# A nanobody against a lasso peptide B2 protein

A phenylalanine in a loop, just ahead of a short strand, is the landmark of this site. It belongs to a lasso peptide biosynthesis B2 protein from Thermoactinomycetaceae, or possibly one domain of it, and the binder is a 113-residue nanobody. Every structure here, and every gain, loss or tie, is a computational estimate rather than a measurement.

Target sequence: MGKFCSFLLSYWYLIYFYIEVRRKGLPAVVNIMKGKGQRKKRRWISEPFIVSGYQLACKMHFLNVECLERSLALYQLLSINSYESRFCIGIRYKPFLSHAWVESKIKTIDESDNRNKFHVFLTLPVEGVEDVEYRLSSNSI

Starting nanobody: QVQLQESGGGLVQAGGSLRLSCAASGNTSSLNIAGWYRQAPGKEREFVAAILFDDKTIYADSVKGRFTISRDNAKNTVYLQMNSLKPEDTAVYYCASLLNGYWGQGTQVTVSS

Structure prediction before any mutation:
């Protein structure tokens, strides 16, 4: 039951974010997500089922979902089940790439190590991050 | 799959201007975070400019004030306006979709003294 519910929710969120990023652009999607907080006080889907259902949805998805859509969907899924998490977008200098990921206490999905590789310029929930322009201009990245 | 096609390169005299274009195609053509790199012969590829999803721009110090990156989302195209060109700007310029890791084939820019 839990894995199946996580799979269905994840599959739907992947479609939702795939479409909305392309329709409205990433700034609009991020702005909508900034307005959301953790709404639920209890966990409806346990940790193993969240992870396994989400991973299956990504693997079996008919859309070509990339790190952005996958990370937004996971962040949303964790948030509605009252798991603390952080969605991040960062940039690295050599080679210059951008990447989106989720940070979580759930070790099997946590990608916090990306902070060692990327300079973070956006988080949800919003927090203070270093200005990317400052880092590039000072050669600190 | 996404394909990036650069255009607008060429030969120009020092002090001149060029405008590079990068058009993205394919069913996942999104330039939410895009950038330009350049590579001179015998040198490593270096960062030139990037445009973030909120239209915030980032420039290498060597081009700041001379180059302007911009984006037209309706055309799924990113531009690099290069003014006050110097011989040191001579390189192959590559467009990149930074979140996806896609690169174009490059366009040659040659600045003569």

Numbering runs sequentially along each chain, with no antibody scheme. The landmark is target Phe96, which initially lies against binder Tyr37, Phe47 and Leu98. Each trial makes one mutation in the best design so far, called the reference.

## The central strand and the helix patch

What does L98A do in CDR3? Binder Leu98 packs against target Phe96 and Leu97, and its backbone hydrogen-bonds to that of target Ser98.

Result: The mutation is expected to enhance affinity greatly, and the variant becomes the reference. Alanine keeps those interactions and adds packing on target Ser98. The pose shifts: some contacts go, while binder Tyr37 hydrogen-bonds to the backbone of target Tyr93, binder Phe53 reaches target Ile89, and binder Ala96 meets target Phe96. A smaller side chain probably lets the nanobody settle more snugly against the strand.

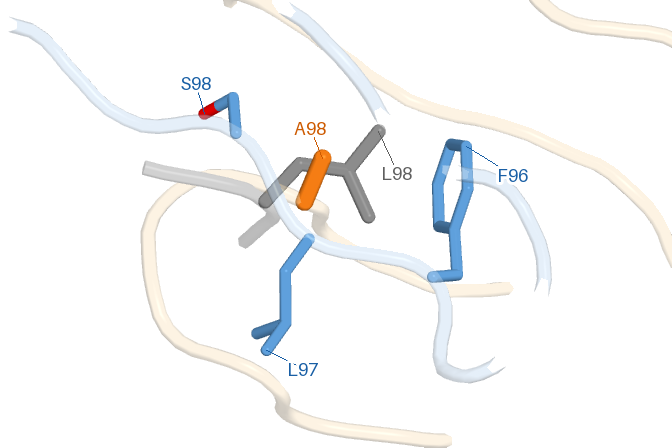
L98A beside target Phe96, Leu97 and Ser98, with the old side chain gray, the new one orange and target residues blue. Throughout, dashed lines are the polar contacts of just the one model drawn; only those that persist from model to model count as bonds in the text.

How does G101D fare, further along CDR3? Binder Gly101 only grazes target Leu97.

Result: This is a much poorer predicted binder. Aspartate packs on target Leu97, but a salt bridge between binder Glu44 and target Lys94 disappears. A charge beside a leucine may be costly, or the loop may need glycine's flexibility.

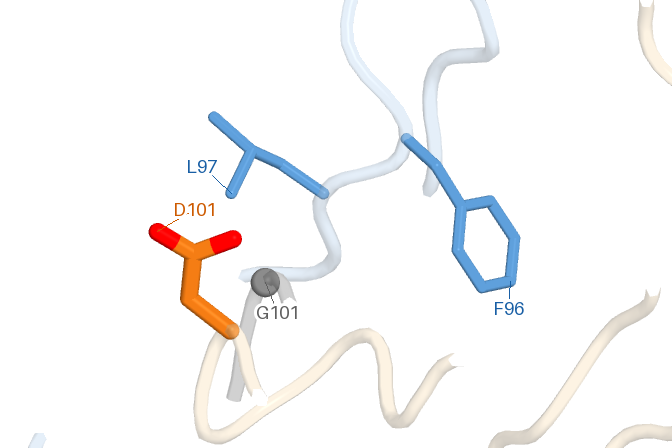
G101D with target Phe96 and Leu97.

What follows from F53S in CDR2? Binder Phe53 covers a hydrophobic patch of target Leu26 and Pro27, on a helix, and Ile89, Phe121 and Leu122, on strands.

Result: Predicted affinity falls sharply. The pose moves, and serine holds on to target Leu26 alone. A small polar group is likely unable to cover so broad and oily a surface.

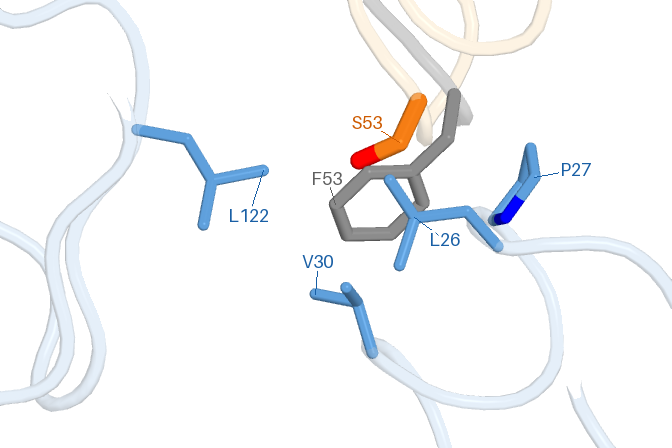
F53S with target Leu26, Pro27, Val30 and Leu122, the old binder laid onto the new pose.

What happens with A98W? Binder Ala98 sits against target Phe96, Leu97 and Ser98, with the backbone hydrogen bond in place.

Result: Tryptophan is computed to be strongly unfavorable. No reliable pose emerges, so its contacts are unknown. The ring is plausibly too bulky for a spot where the backbones come so close.

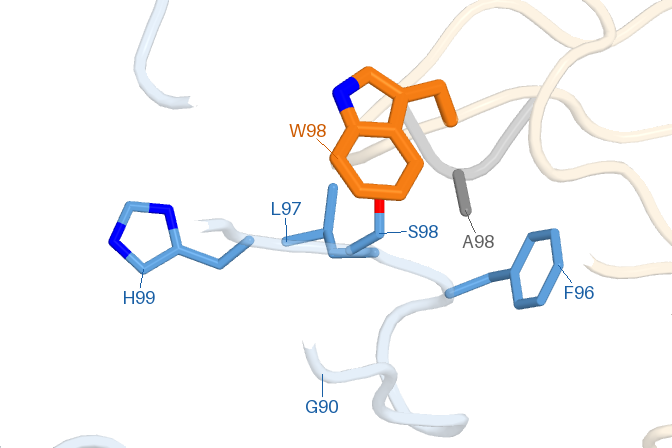
A98W laid onto the reference pose, with target Gly90, Phe96, Leu97, Ser98 and His99.

## CDR1 and its neighboring loops

What is the effect of G35R in CDR1? Binder Gly35 makes only glancing contact with target Phe96.

Result: The mutation is expected to reduce affinity severely, and the complex cannot be modelled with confidence. The space left by glycine may be what accommodates the target's ring.

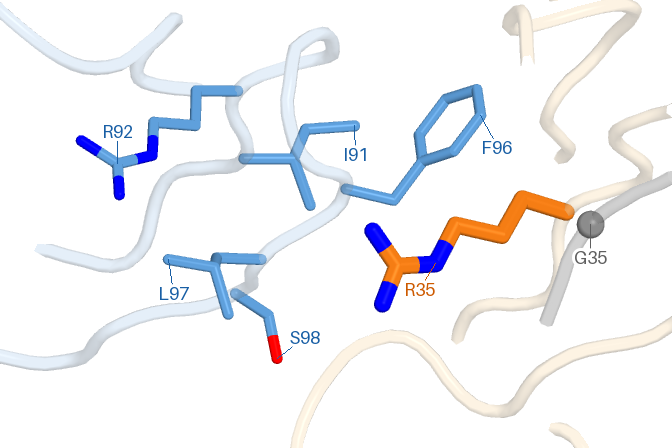
G35R with target Ile91, Arg92, Phe96, Leu97 and Ser98.

How does F53L compare? It replaces the aromatic ring that lies across the target's patch from Leu26 to Leu122.

Result: Leucine makes a poorer predicted binder, though the loss is less severe than with serine. It keeps target Leu26, Pro27 and Phe121 but lets go of Ile89 and Leu122. Hydrophobicity seems to help, with the ring's reach needed to cover the rest.

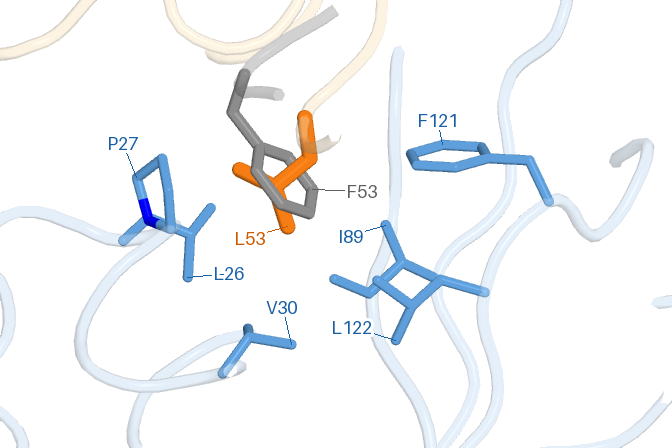
F53L with target Leu26, Pro27, Val30, Ile89, Phe121 and Leu122.

What does I33F bring? Binder Ile33, in CDR1, rests on target Phe121.

Result: Predicted affinity is essentially unchanged, and the reference stays. The ring leaves target Phe121 for Leu26, Ile89 and Ser98. The exchange appears to be an even one, despite the wider spread of contacts.

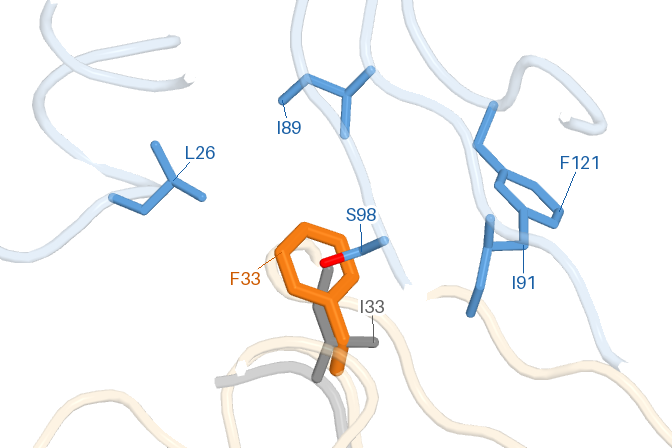
I33F with target Leu26, Ile89, Ile91, Ser98 and Phe121.

Where does G101E lead? Binder Gly101 is still in faint contact with target Leu97.

Result: Glutamate is computed to be unfavorable, though less so than aspartate. It packs on target Leu97, and the binder picks up contacts elsewhere with target Ser98 and Leu136, so contacts alone do not explain the loss. Both acids may pay for their charge or for stiffening the loop.

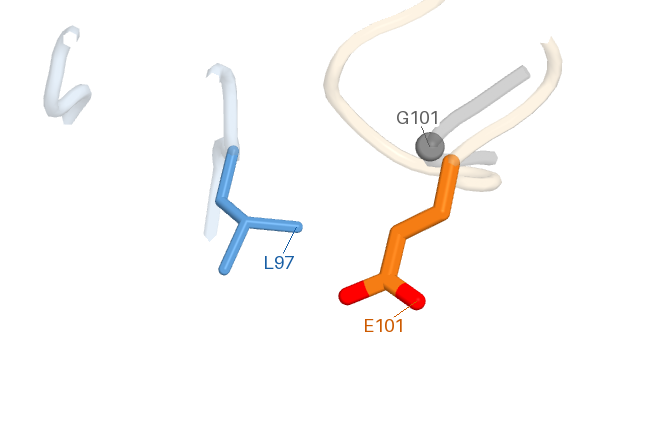
G101E with target Leu97.

What about G35F? This puts an aromatic ring where binder Gly35 just brushes target Phe96.

Result: The variant is a far poorer predicted binder, with no dependable pose. Since a charged side chain and a hydrophobic one both fare badly here, bulk is the likely common problem.

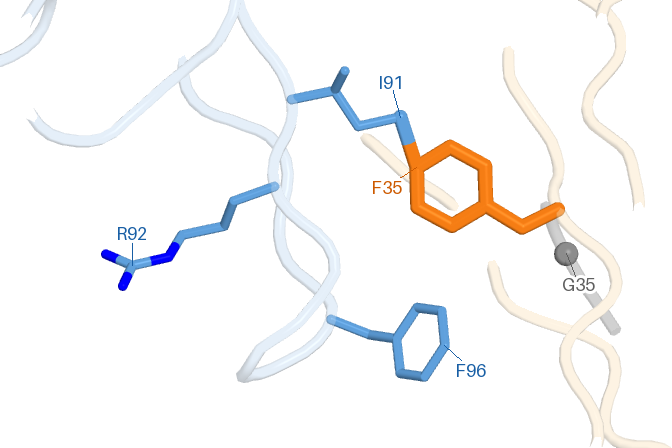
G35F with target Ile91, Arg92 and Phe96.

## CDR2 and the target's acidic loop

How does the interface respond to I58Y? Binder Ile58 lies along target Val132, Glu133 and Tyr134.

Result: A large drop in affinity is predicted, and the nanobody's placement becomes uncertain. Tyrosine may be too long and rigid to lie against this loop as the compact isoleucine does.

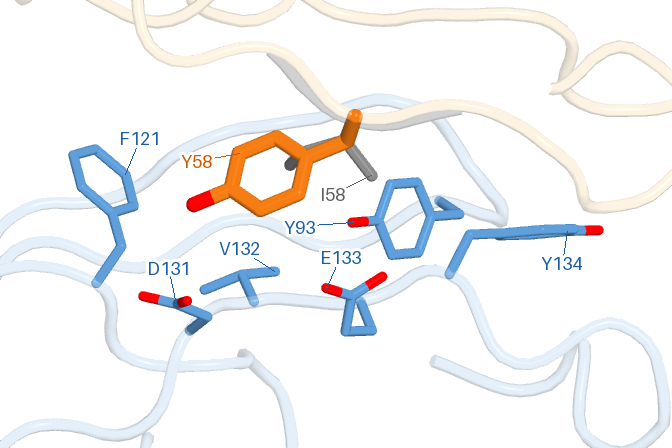
I58Y laid onto the reference pose, with target Tyr93, Phe121, Asp131, Val132, Glu133 and Tyr134.

What does the charge reversal K56E do? Binder Lys56 lightly touches target Asp131 and Val132.

Result: It is computed to be highly unfavorable. Glutamate instead grazes target His119 and Phe121, and binder Ala98 loses its packing on target Ser98. Repulsion from target Asp131 and Glu133 is a reasonable explanation, since charges act even without tight contact.

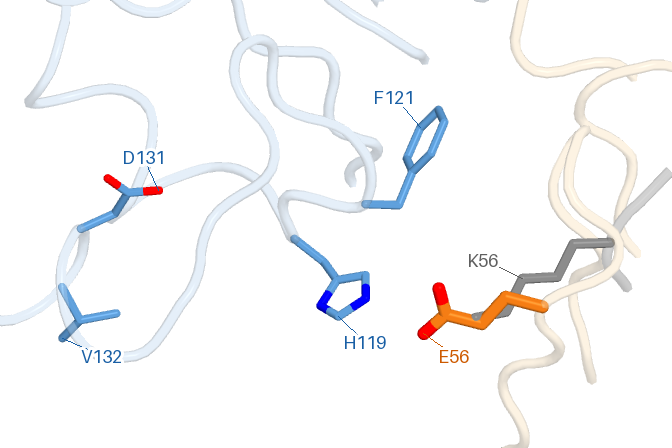
K56E with target His119, Phe121, Asp131 and Val132.

## Around target Ser98 and Phe121

What comes of L99F in CDR3? In the current reference, binder Leu99 scarcely reaches target Ser98.

Result: Phenylalanine gives a better predicted binder and is carried forward. It packs on target Cys67, Ser98 and His99, while binder Asn100 gains a hydrogen bond to target Glu66. The ring seems to span a gap that leucine leaves open in this pose.

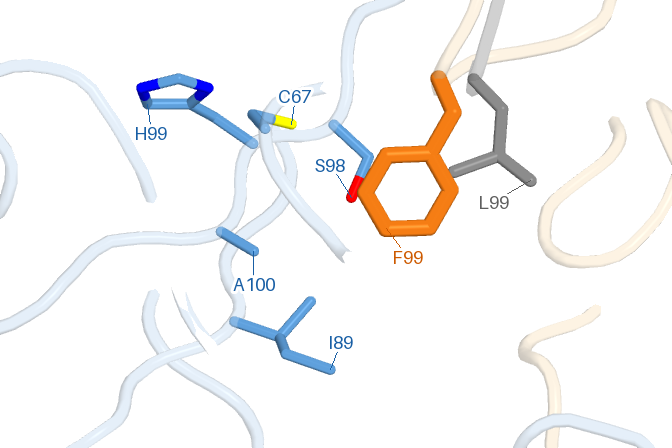
L99F with target Cys67, Ile89, Ser98, His99 and Ala100.

How does the same swap play out in CDR2, as L52F? Binder Leu52 leans on target Phe121.

Result: The mutation is computed to be about neutral and is not kept. The ring retains target Phe121 and adds Ile91 and Val132, but neighboring binder Phe53 loses touch with target Val30. Gains and losses may simply cancel.

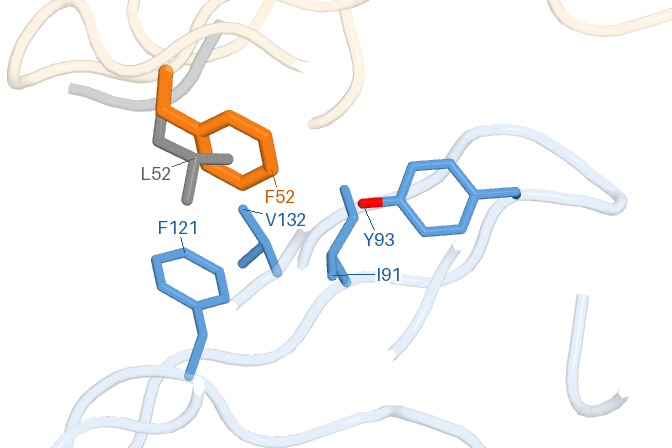
L52F with target Ile91, Tyr93, Phe121 and Val132.

What does I33V change? Binder Ile33 now contacts target Ser98 and Phe121.

Result: Valine is expected to enhance affinity, and this design becomes the reference. It keeps only target Ser98, while binder Asn32 comes to rest on target Leu26. Trimming the side chain may let CDR1 sit differently. Simple crowding is a doubtful explanation, since phenylalanine is tolerated in the earlier trial.

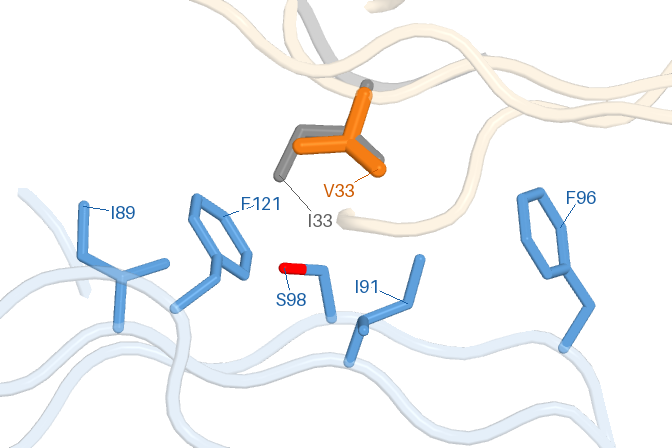
I33V with target Ile89, Ile91, Phe96, Ser98 and Phe121.

What happens when A98L restores the starting residue? Binder Ala98 still packs on target Phe96, Leu97 and Ser98 and hydrogen-bonds to the strand's backbone.

Result: Predicted affinity drops steeply, and no trustworthy pose is found. Leucine has a pose in the starting design, so the arrangement reached since then apparently leaves it less room. As with tryptophan, the larger side chain is disfavored.

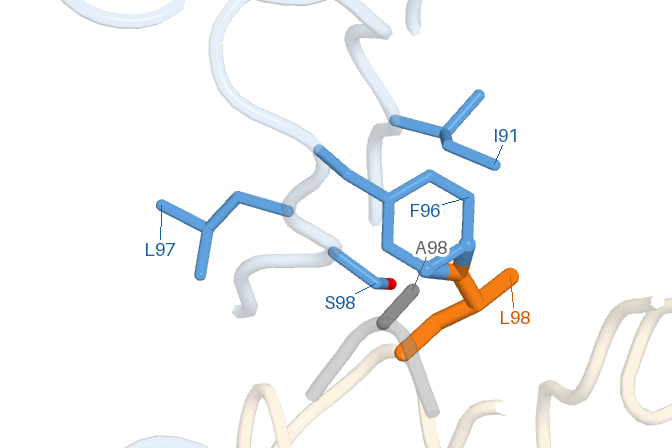
A98L with target Ile91, Phe96, Leu97 and Ser98.

How does F99N turn out? Binder Phe99 at this point lies against target Cys67, Ile89, Ser98 and His99.

Result: The mutation is expected to reduce affinity. Asparagine makes only marginal contact with target Ser98, and the pose shifts. Binder Asn32 leaves target Leu26, binder Ile58 leaves target Glu133, and a salt bridge from binder Lys56 to target Asp131 breaks. Like leucine, asparagine probably lacks the reach to fill this space.

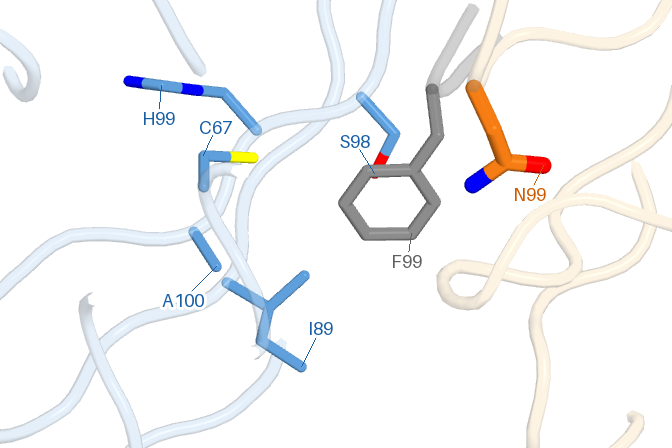
F99N with target Cys67, Ile89, Ser98, His99 and Ala100.

And F53V? Binder Phe53 now spans target Leu26, Pro27, Val30, Ile89, Phe121 and Leu122.

Result: Valine yields a poorer predicted binder. It keeps only target Leu26, Pro27 and Phe121, and the salt bridge between binder Lys56 and target Asp131 is lost. Again, a smaller hydrophobic group seems to cover too little of the patch.

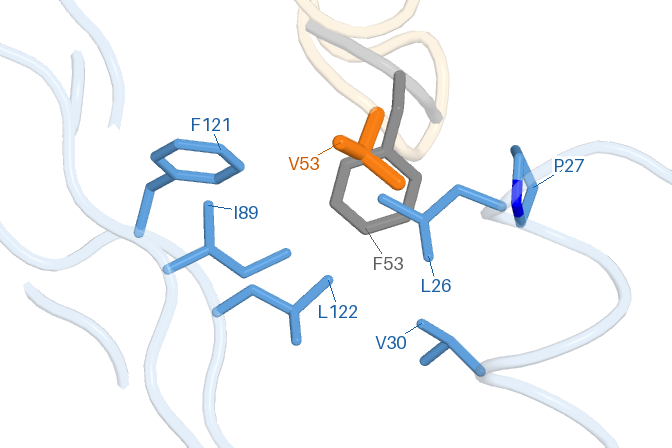
F53V with target Leu26, Pro27, Val30, Ile89, Phe121 and Leu122.

## The whole interface

The best design overall carries L98A, L99F and I33V. It is a far better predicted binder than the starting nanobody, and its interface is modelled with confidence.

Final nanobody: QVQLQESGGGLVQAGGSLRLSCAASGNTSSLNVAGWYRQAPGKEREFVAAILFDDKTIYADSVKGRFTISRDNAKNTVYLQMNSLKPEDTAVYYCASAFNGYWGQGTQVTVSS

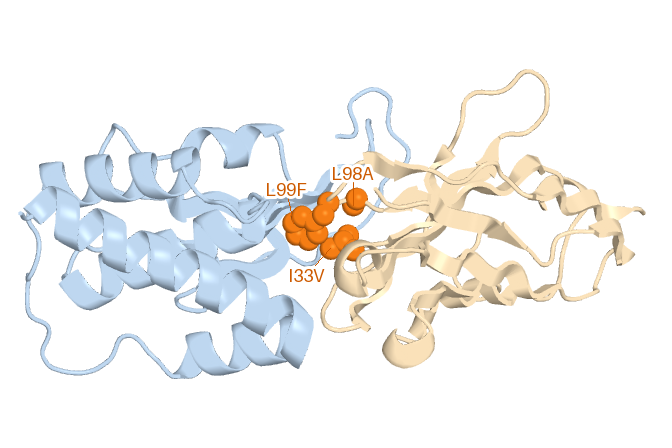
The final complex, with the target pale blue, the binder pale orange and the side chains that differ from the start as orange spheres.

The predictions favor small residues near target Phe96. Binder Tyr37, Ala50, Ala96, Ala98 and Trp103 surround that ring, and Ala98 also pairs its backbone with target Ser98. Alanine at binder position 98 and glycine at 35 are preferred over the bulkier residues tried.

Aromatic rings are favored at binder position 53, across the patch from target Leu26 to Leu122, and at 99, against target Cys67 and His99. Smaller or polar side chains fare worse at both. Extra ring contacts bring no predicted gain at 52 or 33, and valine is the preferred choice at 33.

Along the target's acidic loop, the predictions favor a compact hydrophobic residue at binder position 58 and a positive charge at 56, facing target Asp131. Binder Lys64 adds a modelled salt bridge to target Glu133, though no trial tests it. The substitutions to avoid are tyrosine at 58, glutamate at 56, and either acid in place of binder Gly101.